# Nanobody substitutions against bacterial peptide methionine sulfoxide reductase

Target, bacterial peptide methionine sulfoxide reductase: MASGPKPQYLLRLDELTDGYSVVLYGNKKWGATKTTFTGGRSTKFYAEALDGSDFISLNLYRTRNGPKLKPCEMPAEKVIDFLKNYICFDQP

Starting nanobody (VHH), the first template: QVQLQESGGGLVQAGGSLRLSCAVSGITISIYALYWYRQAPGKQRELVAIINTDSLISYADSAKGRFTISRDNTKNTVYLQMDNLKPEDTAVYYCNASYLYDDYWGQGTQVTVSS

This is the structural model for those sequences.
Amino acid sequence: MASGPKPQYLLRLDELTDGYSVVLYGNKKWGATKTTFTGGRSTKFYAEALDGSDFISLNLYRTRNGPKLKPCEMPAEKVIDFLKNYICFDQP
Amino acid sequence: QVQLQESGGGLVQAGGSLRLSCAVSGITISIYALYWYRQAPGKQRELVAIINTDSLISYADSAKGRFTISRDNTKNTVYLQMDNLKPEDTAVYYCNASYLYDDYWGQGTQVTVSS
Repeated sequence: MASGPKPQYLLRLDELTDGYSVVLYGNKKWGATKTTFTGGRSTKFYAEALDGSDFISLNLYRTRNGPKLKPCEMPAEKVIDFLKNYICFDQP
Repeated sequence: QVQLQESGGGLVQAGGSLRLSCAVSGITISIYALYWYRQAPGKQRELVAIINTDSLISYADSAKGRFTISRDNTKNTVYLQMDNLKPEDTAVYYCNASYLYDDYWGQGTQVTVSS
């Protein structure tokens, strides 16, 4: 049985390697940067399409009341869709 | 009411094959990102495979070349074909369907690979 009510998009954020990586999303390559702070209680995630057409920016804070997703001036749905649908580029 | 029901698990000797199925009711899988995860005793749950809403696929390193995820939208079912099984593949396997705030999990099916 799965070990709790952790939202699936959080699993996907955790599955990315810290630092820079290239992923596929929306039929484009994106440069994605994940940085974790304070022992993993705070995460900054930034990704931009390599063709310059779009970007994703968010912070995630893990609090006693659960995770708090903070998109940076964009709808939460935009960042959630990205997290649920990115594909690792270097995994043939 | 949404239900994801895994099947196809069981006991198999190393080198063998299993095909897992995840029958979905209550939603139409075509708009969902679809996943297989697994969890061995004492370990954290790990991603095995994803087929996203654009039908792009990726696998965990441990599954590459041996496992194949697919879906059949007409049967509303997700599959995981598992070939050349190894004892370290022993785990409970879970399917997941995700779309925006929707996050649906099955109850899991046990796969046990003997040496």

All structures here are computed, and so is each effect on binding, which is judged from how a structure prediction model scored the interface; nothing was measured. Numbering is sequential along each chain.

## D103H

The D103H mutant has far lower predicted affinity than the template, which stays unchanged. D103 sits in CDR3, where its side chain hydrogen-bonds to the backbone of target Q8 and rests against that residue. With histidine, the model no longer finds a reliable placement for the nanobody, so there are no new contacts to read. The likely reason is that histidine lacks aspartate's negative charge and cannot stand in for it beside Q8.

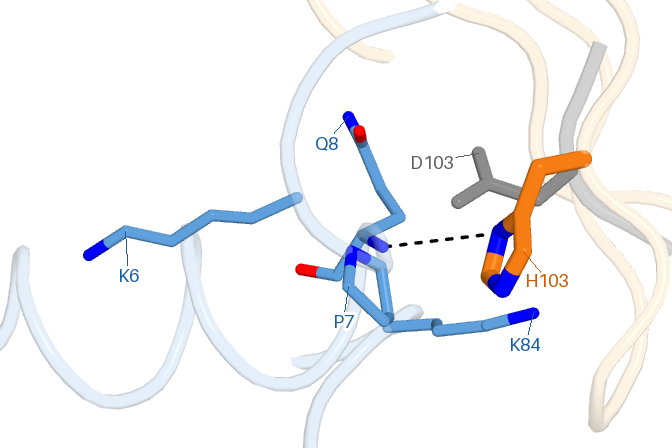
Close-up of D103H, with the old side chain in gray, the new one in orange and target residues K6, P7, Q8 and K84 in blue. Here and below, any dashes link polar atoms that lie close in one sampled model; the discussion ignores those that don't recur across predictions.

## T53K

The T53K mutant is superior to the template by the score, and K53 is carried forward. T53, in CDR2, hydrogen-bonds to target N85 through both its backbone and its side chain. The lysine keeps the backbone hydrogen bond and the contact with N85, gives up the side-chain hydrogen bond, and forms a salt bridge with target D81. Elsewhere, binder Y37 gains contact with target E15, while S58 loses its contact with I87. The pairing of a positive lysine with a negative aspartate probably accounts for the predicted gain.

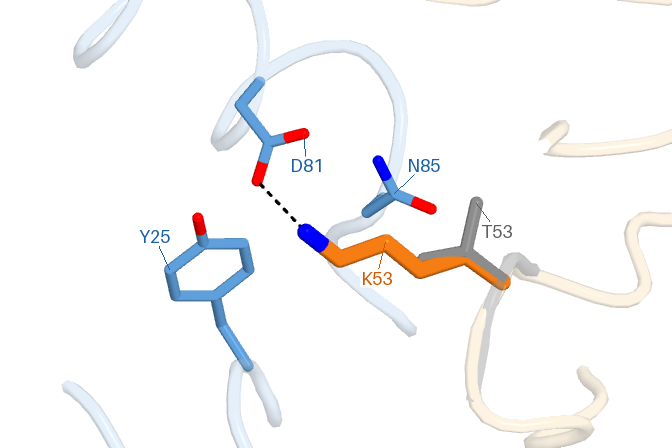
Close-up of T53K with target residues Y25, D81 and N85.

## A33T

Threonine at CDR1 position 33 brings a predicted loss, so A33 stays in the template. The alanine lies close to target K84 and N85 without firm contact. T33 hydrogen-bonds to N85, and nearby S98 gains a hydrogen bond to K84, while S58 regains I87. Against this, L56 loses its contact with I87 and Y101 its hydrogen bond to E77. The added polar contact evidently does not pay for the change, perhaps because the larger side chain disturbs its neighbors.

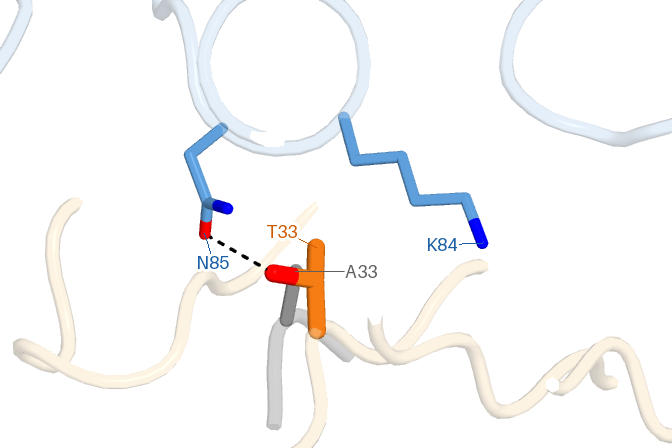
Close-up of A33T with target residues K84 and N85.

## N52Q + Y99M

This double mutant is far inferior to the template by the score, and neither substitution is kept. N52, in CDR2, uses its side chain to hydrogen-bond to the backbone of target N85 and also touches I87. Y99, in CDR3, is only loosely near K84. No dependable pose emerges for the mutant. Glutamine retains asparagine's amide group but is longer, so a poorer fit at position 52 is a reasonable inference. The pair cannot show how much of the loss belongs to either substitution.

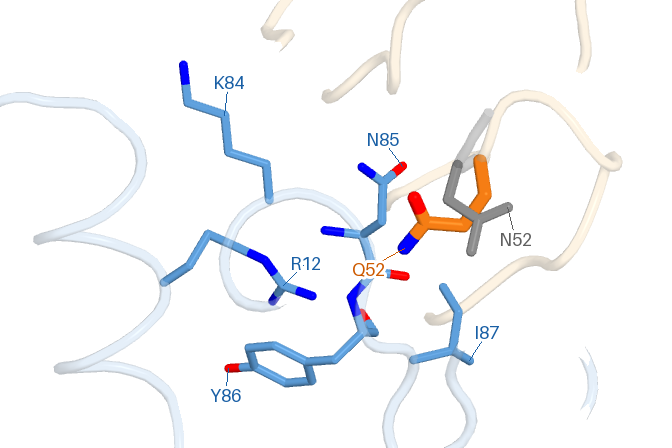
Close-up of N52Q, laid onto the earlier design's pose, with target residues R12, K84, N85, Y86 and I87.

## N96T

Predicted affinity is higher for the N96T mutant, and T96 joins K53 in the template. Position 96 is at the start of CDR3, and both the asparagine and the threonine come only loosely near target Q8. The mutant even loses two contacts elsewhere: Y37 with L11, and the backbone hydrogen bond from D102 to K84. The listed contacts therefore do not explain the gain.

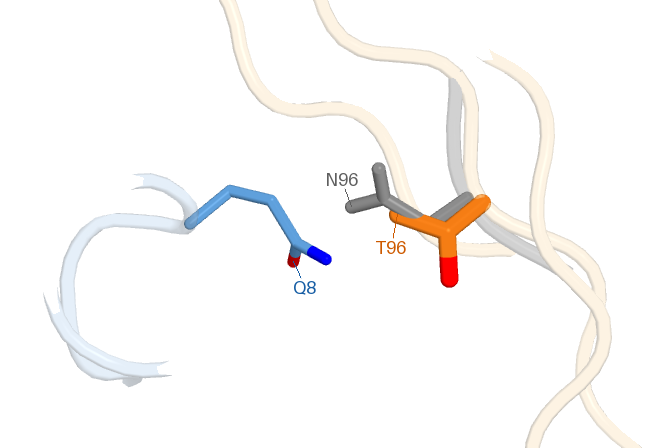
Close-up of N96T with target residue Q8.

## S58R + D103L

The S58R + D103L mutant shows a large predicted loss, and the template is retained. S58, in CDR2, lies near target I87 and C88. D103 now makes a salt bridge with K84 as well as its side-chain hydrogen bond to the backbone of Q8. The model cannot place the mutant reliably. Leucine has neither the charge nor the polarity to replace those D103 interactions, which fits the earlier loss with D103H. Arginine at position 58 may also contribute, and this mutant does not separate the two.

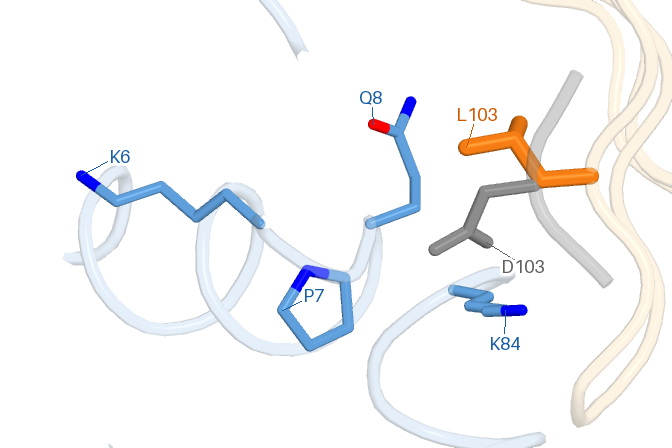
Close-up of D103L with target residues K6, P7, Q8 and K84.

## A33I

The A33I mutant is inferior to the template by the score, and the alanine remains. I33 makes firmer contact with target K84 and N85 than A33 does, Y37 regains L11, and S58 regains I87. No contact is listed as lost, so the tally alone would not foretell the lower score. Since a polar threonine and a nonpolar isoleucine both cost predicted affinity here, size is a likelier culprit than polarity.

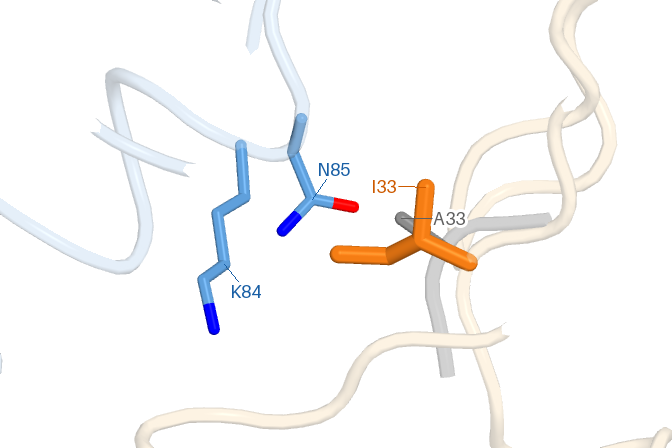
Close-up of A33I with target residues K84 and N85.

## N52M

Replacing N52 with methionine causes a large predicted loss, and N52 stays. M52 still touches target N85 and I87, but the side-chain hydrogen bond to the backbone of N85 is gone. Next to it, K53 loses both its backbone hydrogen bond to N85 and its contact with that residue, and I50 loses I87; S58 gains I87. Methionine's nonpolar side chain cannot replace the amide's hydrogen bond, which probably explains much of the loss. Here position 52 is tested alone.

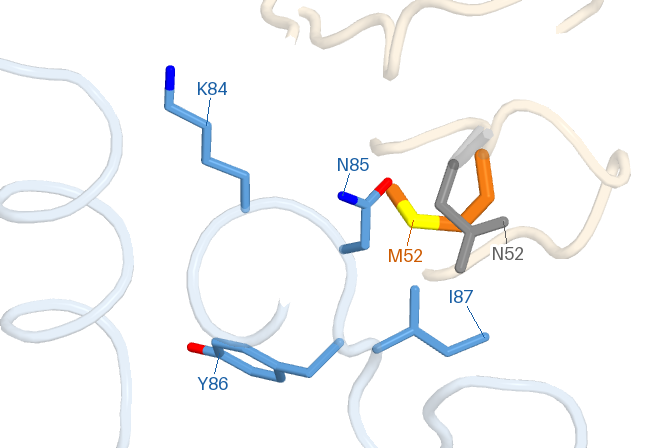
Close-up of N52M with target residues K84, N85, Y86 and I87.

## Y35S + K53H

The Y35S + K53H mutant scores level with the template, which is left as it was. Y35, in CDR1, lies against target Q8 and R12, and its side chain hydrogen-bonds to the backbone of K84. S35 has no steady contact with the target. H53 keeps the backbone hydrogen bond and the contact with N85 but loses the salt bridge with D81. Elsewhere, T96 gains a hydrogen bond to Q8, Y37 loses one to Q8, and I50 trades I87 for R12. The two substitutions may be offsetting each other, or each may matter little; the contacts do not decide.

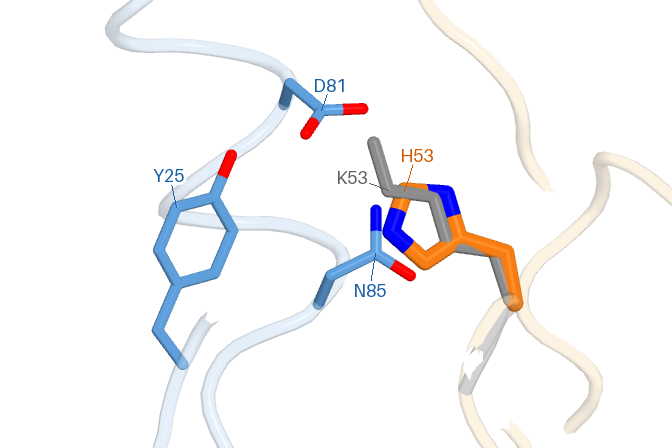
Close-up of K53H with target residues Y25, D81 and N85.

## Y35Q + I50W

Predicted affinity is far lower for the Y35Q + I50W mutant, and both original residues stay. Q35 forms a hydrogen bond with target Q8 in place of the tyrosine's contacts. I50, in CDR2, touches only I87, whereas W50 spreads over R12, N85, Y86 and I87. D102 also regains its backbone hydrogen bond to K84. More contact thus accompanies a much poorer score. Tryptophan's bulk may strain the fit, but the paired substitutions leave that unproven.

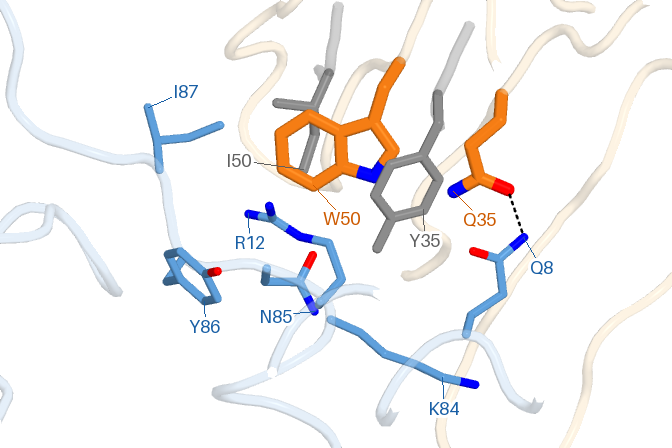
Close-up of Y35Q and I50W with target residues Q8, R12, K84, N85, Y86 and I87.

## S58L

The S58L mutant carries a predicted loss, and S58 is kept. The serine is only loosely near target I87 and C88, while the leucine presses against both. In exchange, N52 and L56 each lose contact with I87, and I50 gains R12. The larger leucine probably crowds CDR2 neighbors that share the same small nonpolar patch.

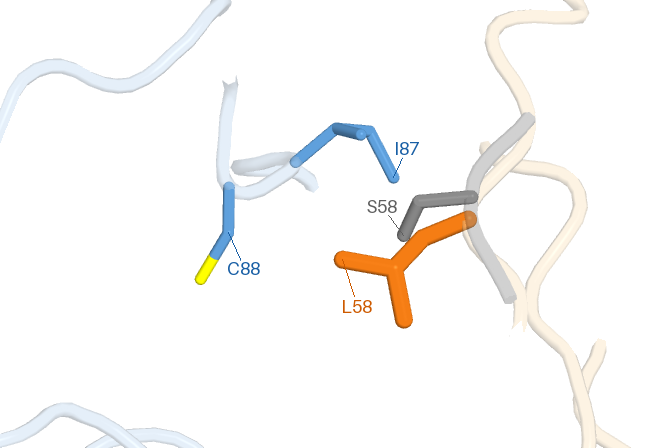
Close-up of S58L with target residues I87 and C88.

## S55G

The S55G mutant is indistinguishable from the template, which does not change. S55 is in CDR2 but has no steady contact with the target, and neither does G55. No other contact shifts. With nothing at the interface to lose, an unchanged prediction is what one would expect.

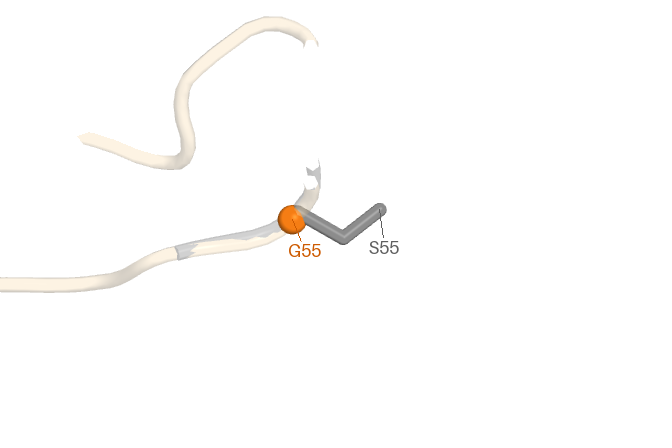
Close-up of S55G, where no target residue is close enough to be drawn.

## I57E

With glutamate at position 57, predicted affinity is essentially unchanged, and I57 remains in the template. This CDR2 residue sits at the margin of the interface, loosely near target I87 both before and after. Even a switch from a nonpolar to a negatively charged side chain makes no clear difference, presumably because the position has so little contact with the target.

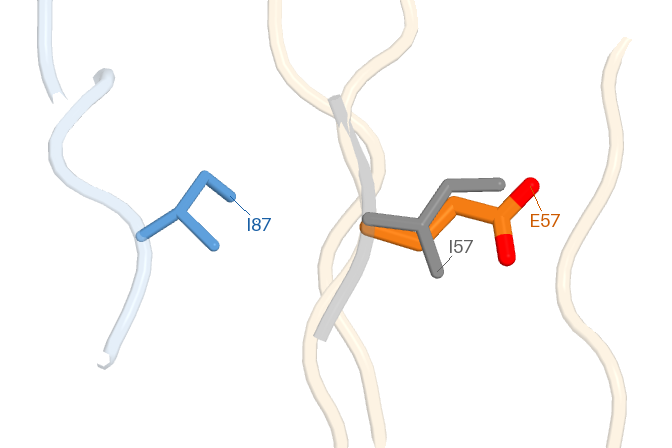
Close-up of I57E with target residue I87.

## Y35D + D54N

The Y35D + D54N mutant is inferior to the template by the score, so neither substitution is adopted. D35 is left only loosely near target Q8 and R12, without the tyrosine's hydrogen bond to the backbone of K84. D54, in CDR2, is near G26, and N54 loses even that. Three contacts appear elsewhere: S58 with I87, T96 with Q8, and D102 with K84. Losing the Y35 contacts is not a sufficient explanation, since Y35S + K53H loses them too and holds level. The cause stays open.

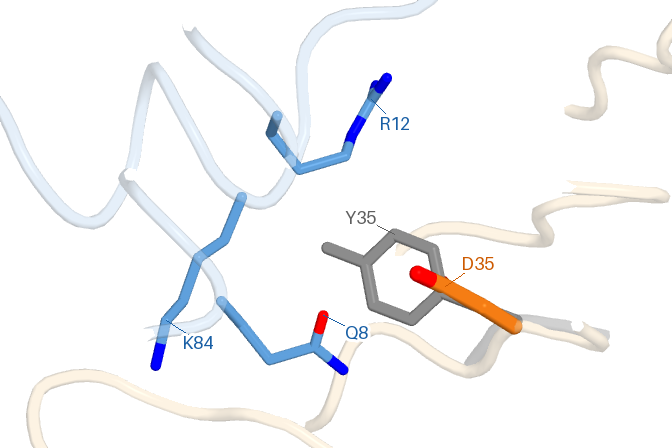
Close-up of Y35D with target residues Q8, R12 and K84.

## Y35T + S98G

This double mutant shows a predicted gain, and T35 and G98 both enter the template. T35 has no steady contact with the target, so the tyrosine's interactions with Q8, R12 and K84 disappear. S98, in CDR3, touches Q8 and K84 and hydrogen-bonds to K84; G98 is merely nearby. Y37 also loses its hydrogen bond to Q8. In return, I50 gains R12, S58 gains I87, and the backbone of A97 hydrogen-bonds to Q8. Two smaller side chains may let their neighbors settle closer, though the contacts do not establish this or divide the credit.

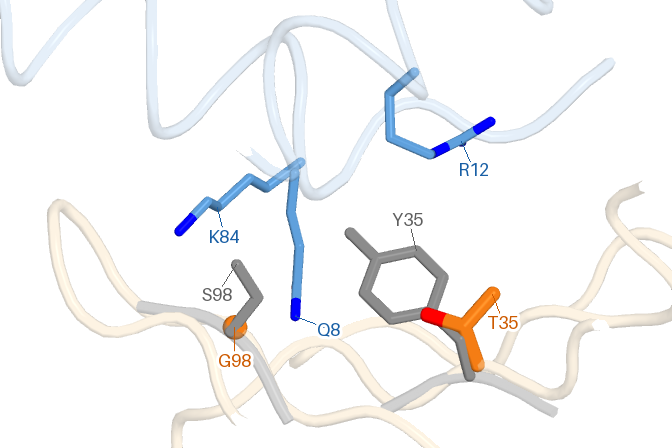
Close-up of Y35T and S98G with target residues Q8, R12 and K84.

## A97P

The A97P mutant suffers a large predicted loss, and A97 stays. The backbone hydrogen bond from this CDR3 position to target Q8 is still present with proline. Around it, however, Y37 leaves E15 for Q8 and L11, A33 loses K84, and Q44 gains a hydrogen bond to K6. Proline's rigid ring may force the loop into a less suitable shape, but the contacts alone do not account for so large a drop.

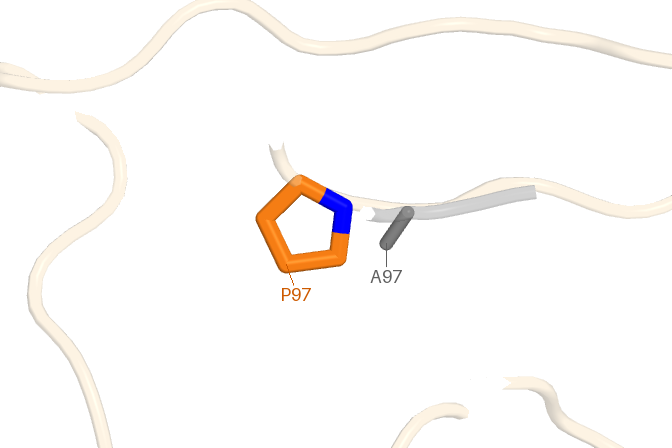
Close-up of A97P, where no target residue is close enough to be drawn.

## Final design

The best design is the last template, which carries Y35T, T53K, N96T and S98G. Its predicted affinity is far higher than that of the starting nanobody.

Final nanobody: QVQLQESGGGLVQAGGSLRLSCAVSGITISIYALTWYRQAPGKQRELVAIINKDSLISYADSAKGRFTISRDNTKNTVYLQMDNLKPEDTAVYYCTAGYLYDDYWGQGTQVTVSS

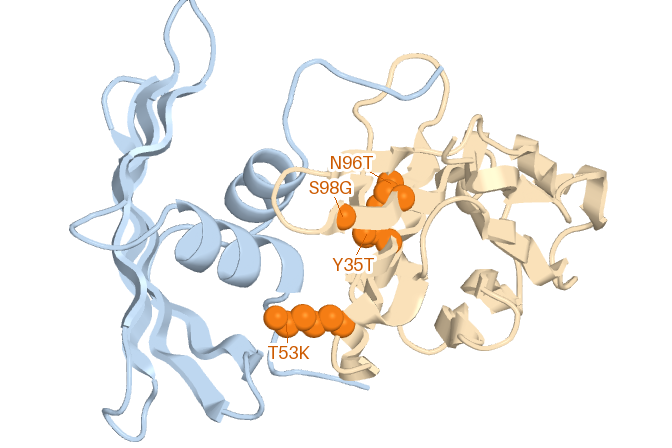
The whole final complex, with the target in pale blue, the binder in pale orange and the side chains that differ from the start as orange spheres.

## What this target wants from a binder

The predictions favor a binder that meets the target's charged and polar groups with matching side chains and stays compact around them. Two positions look least replaceable. Position 103 favors aspartate, which reaches the backbone of target Q8 and the positive charge of K84; histidine alone is very costly, and leucine fails alongside S58R. Position 52 favors asparagine, which holds the backbone of N85; methionine alone is very costly, and glutamine fails alongside Y99M.

At position 53, lysine is favored over threonine, probably for its charge opposite D81. That salt bridge may not be essential, since histidine holds level when paired with Y35S. Threonine is favored over asparagine at position 96, for reasons the contacts do not show.

Small residues suit several places. Alanine is preferred at 33 over threonine and isoleucine, and serine at 58 over leucine. Position 35 does not need tyrosine: threonine is part of a gain and serine of a draw, while aspartate and glutamine appear only in losing pairs. Glycine at 98 is promising but untested alone.

The predictions advise against proline at 97 and urge caution with tryptophan at 50, where the evidence is shared with Y35Q. Positions 55 and 57 tolerate the changes tried and offer little leverage. Above all, extra contact is no guarantee of a better score: I33, L58 and W50 all touch more of the target in mutants that score lower.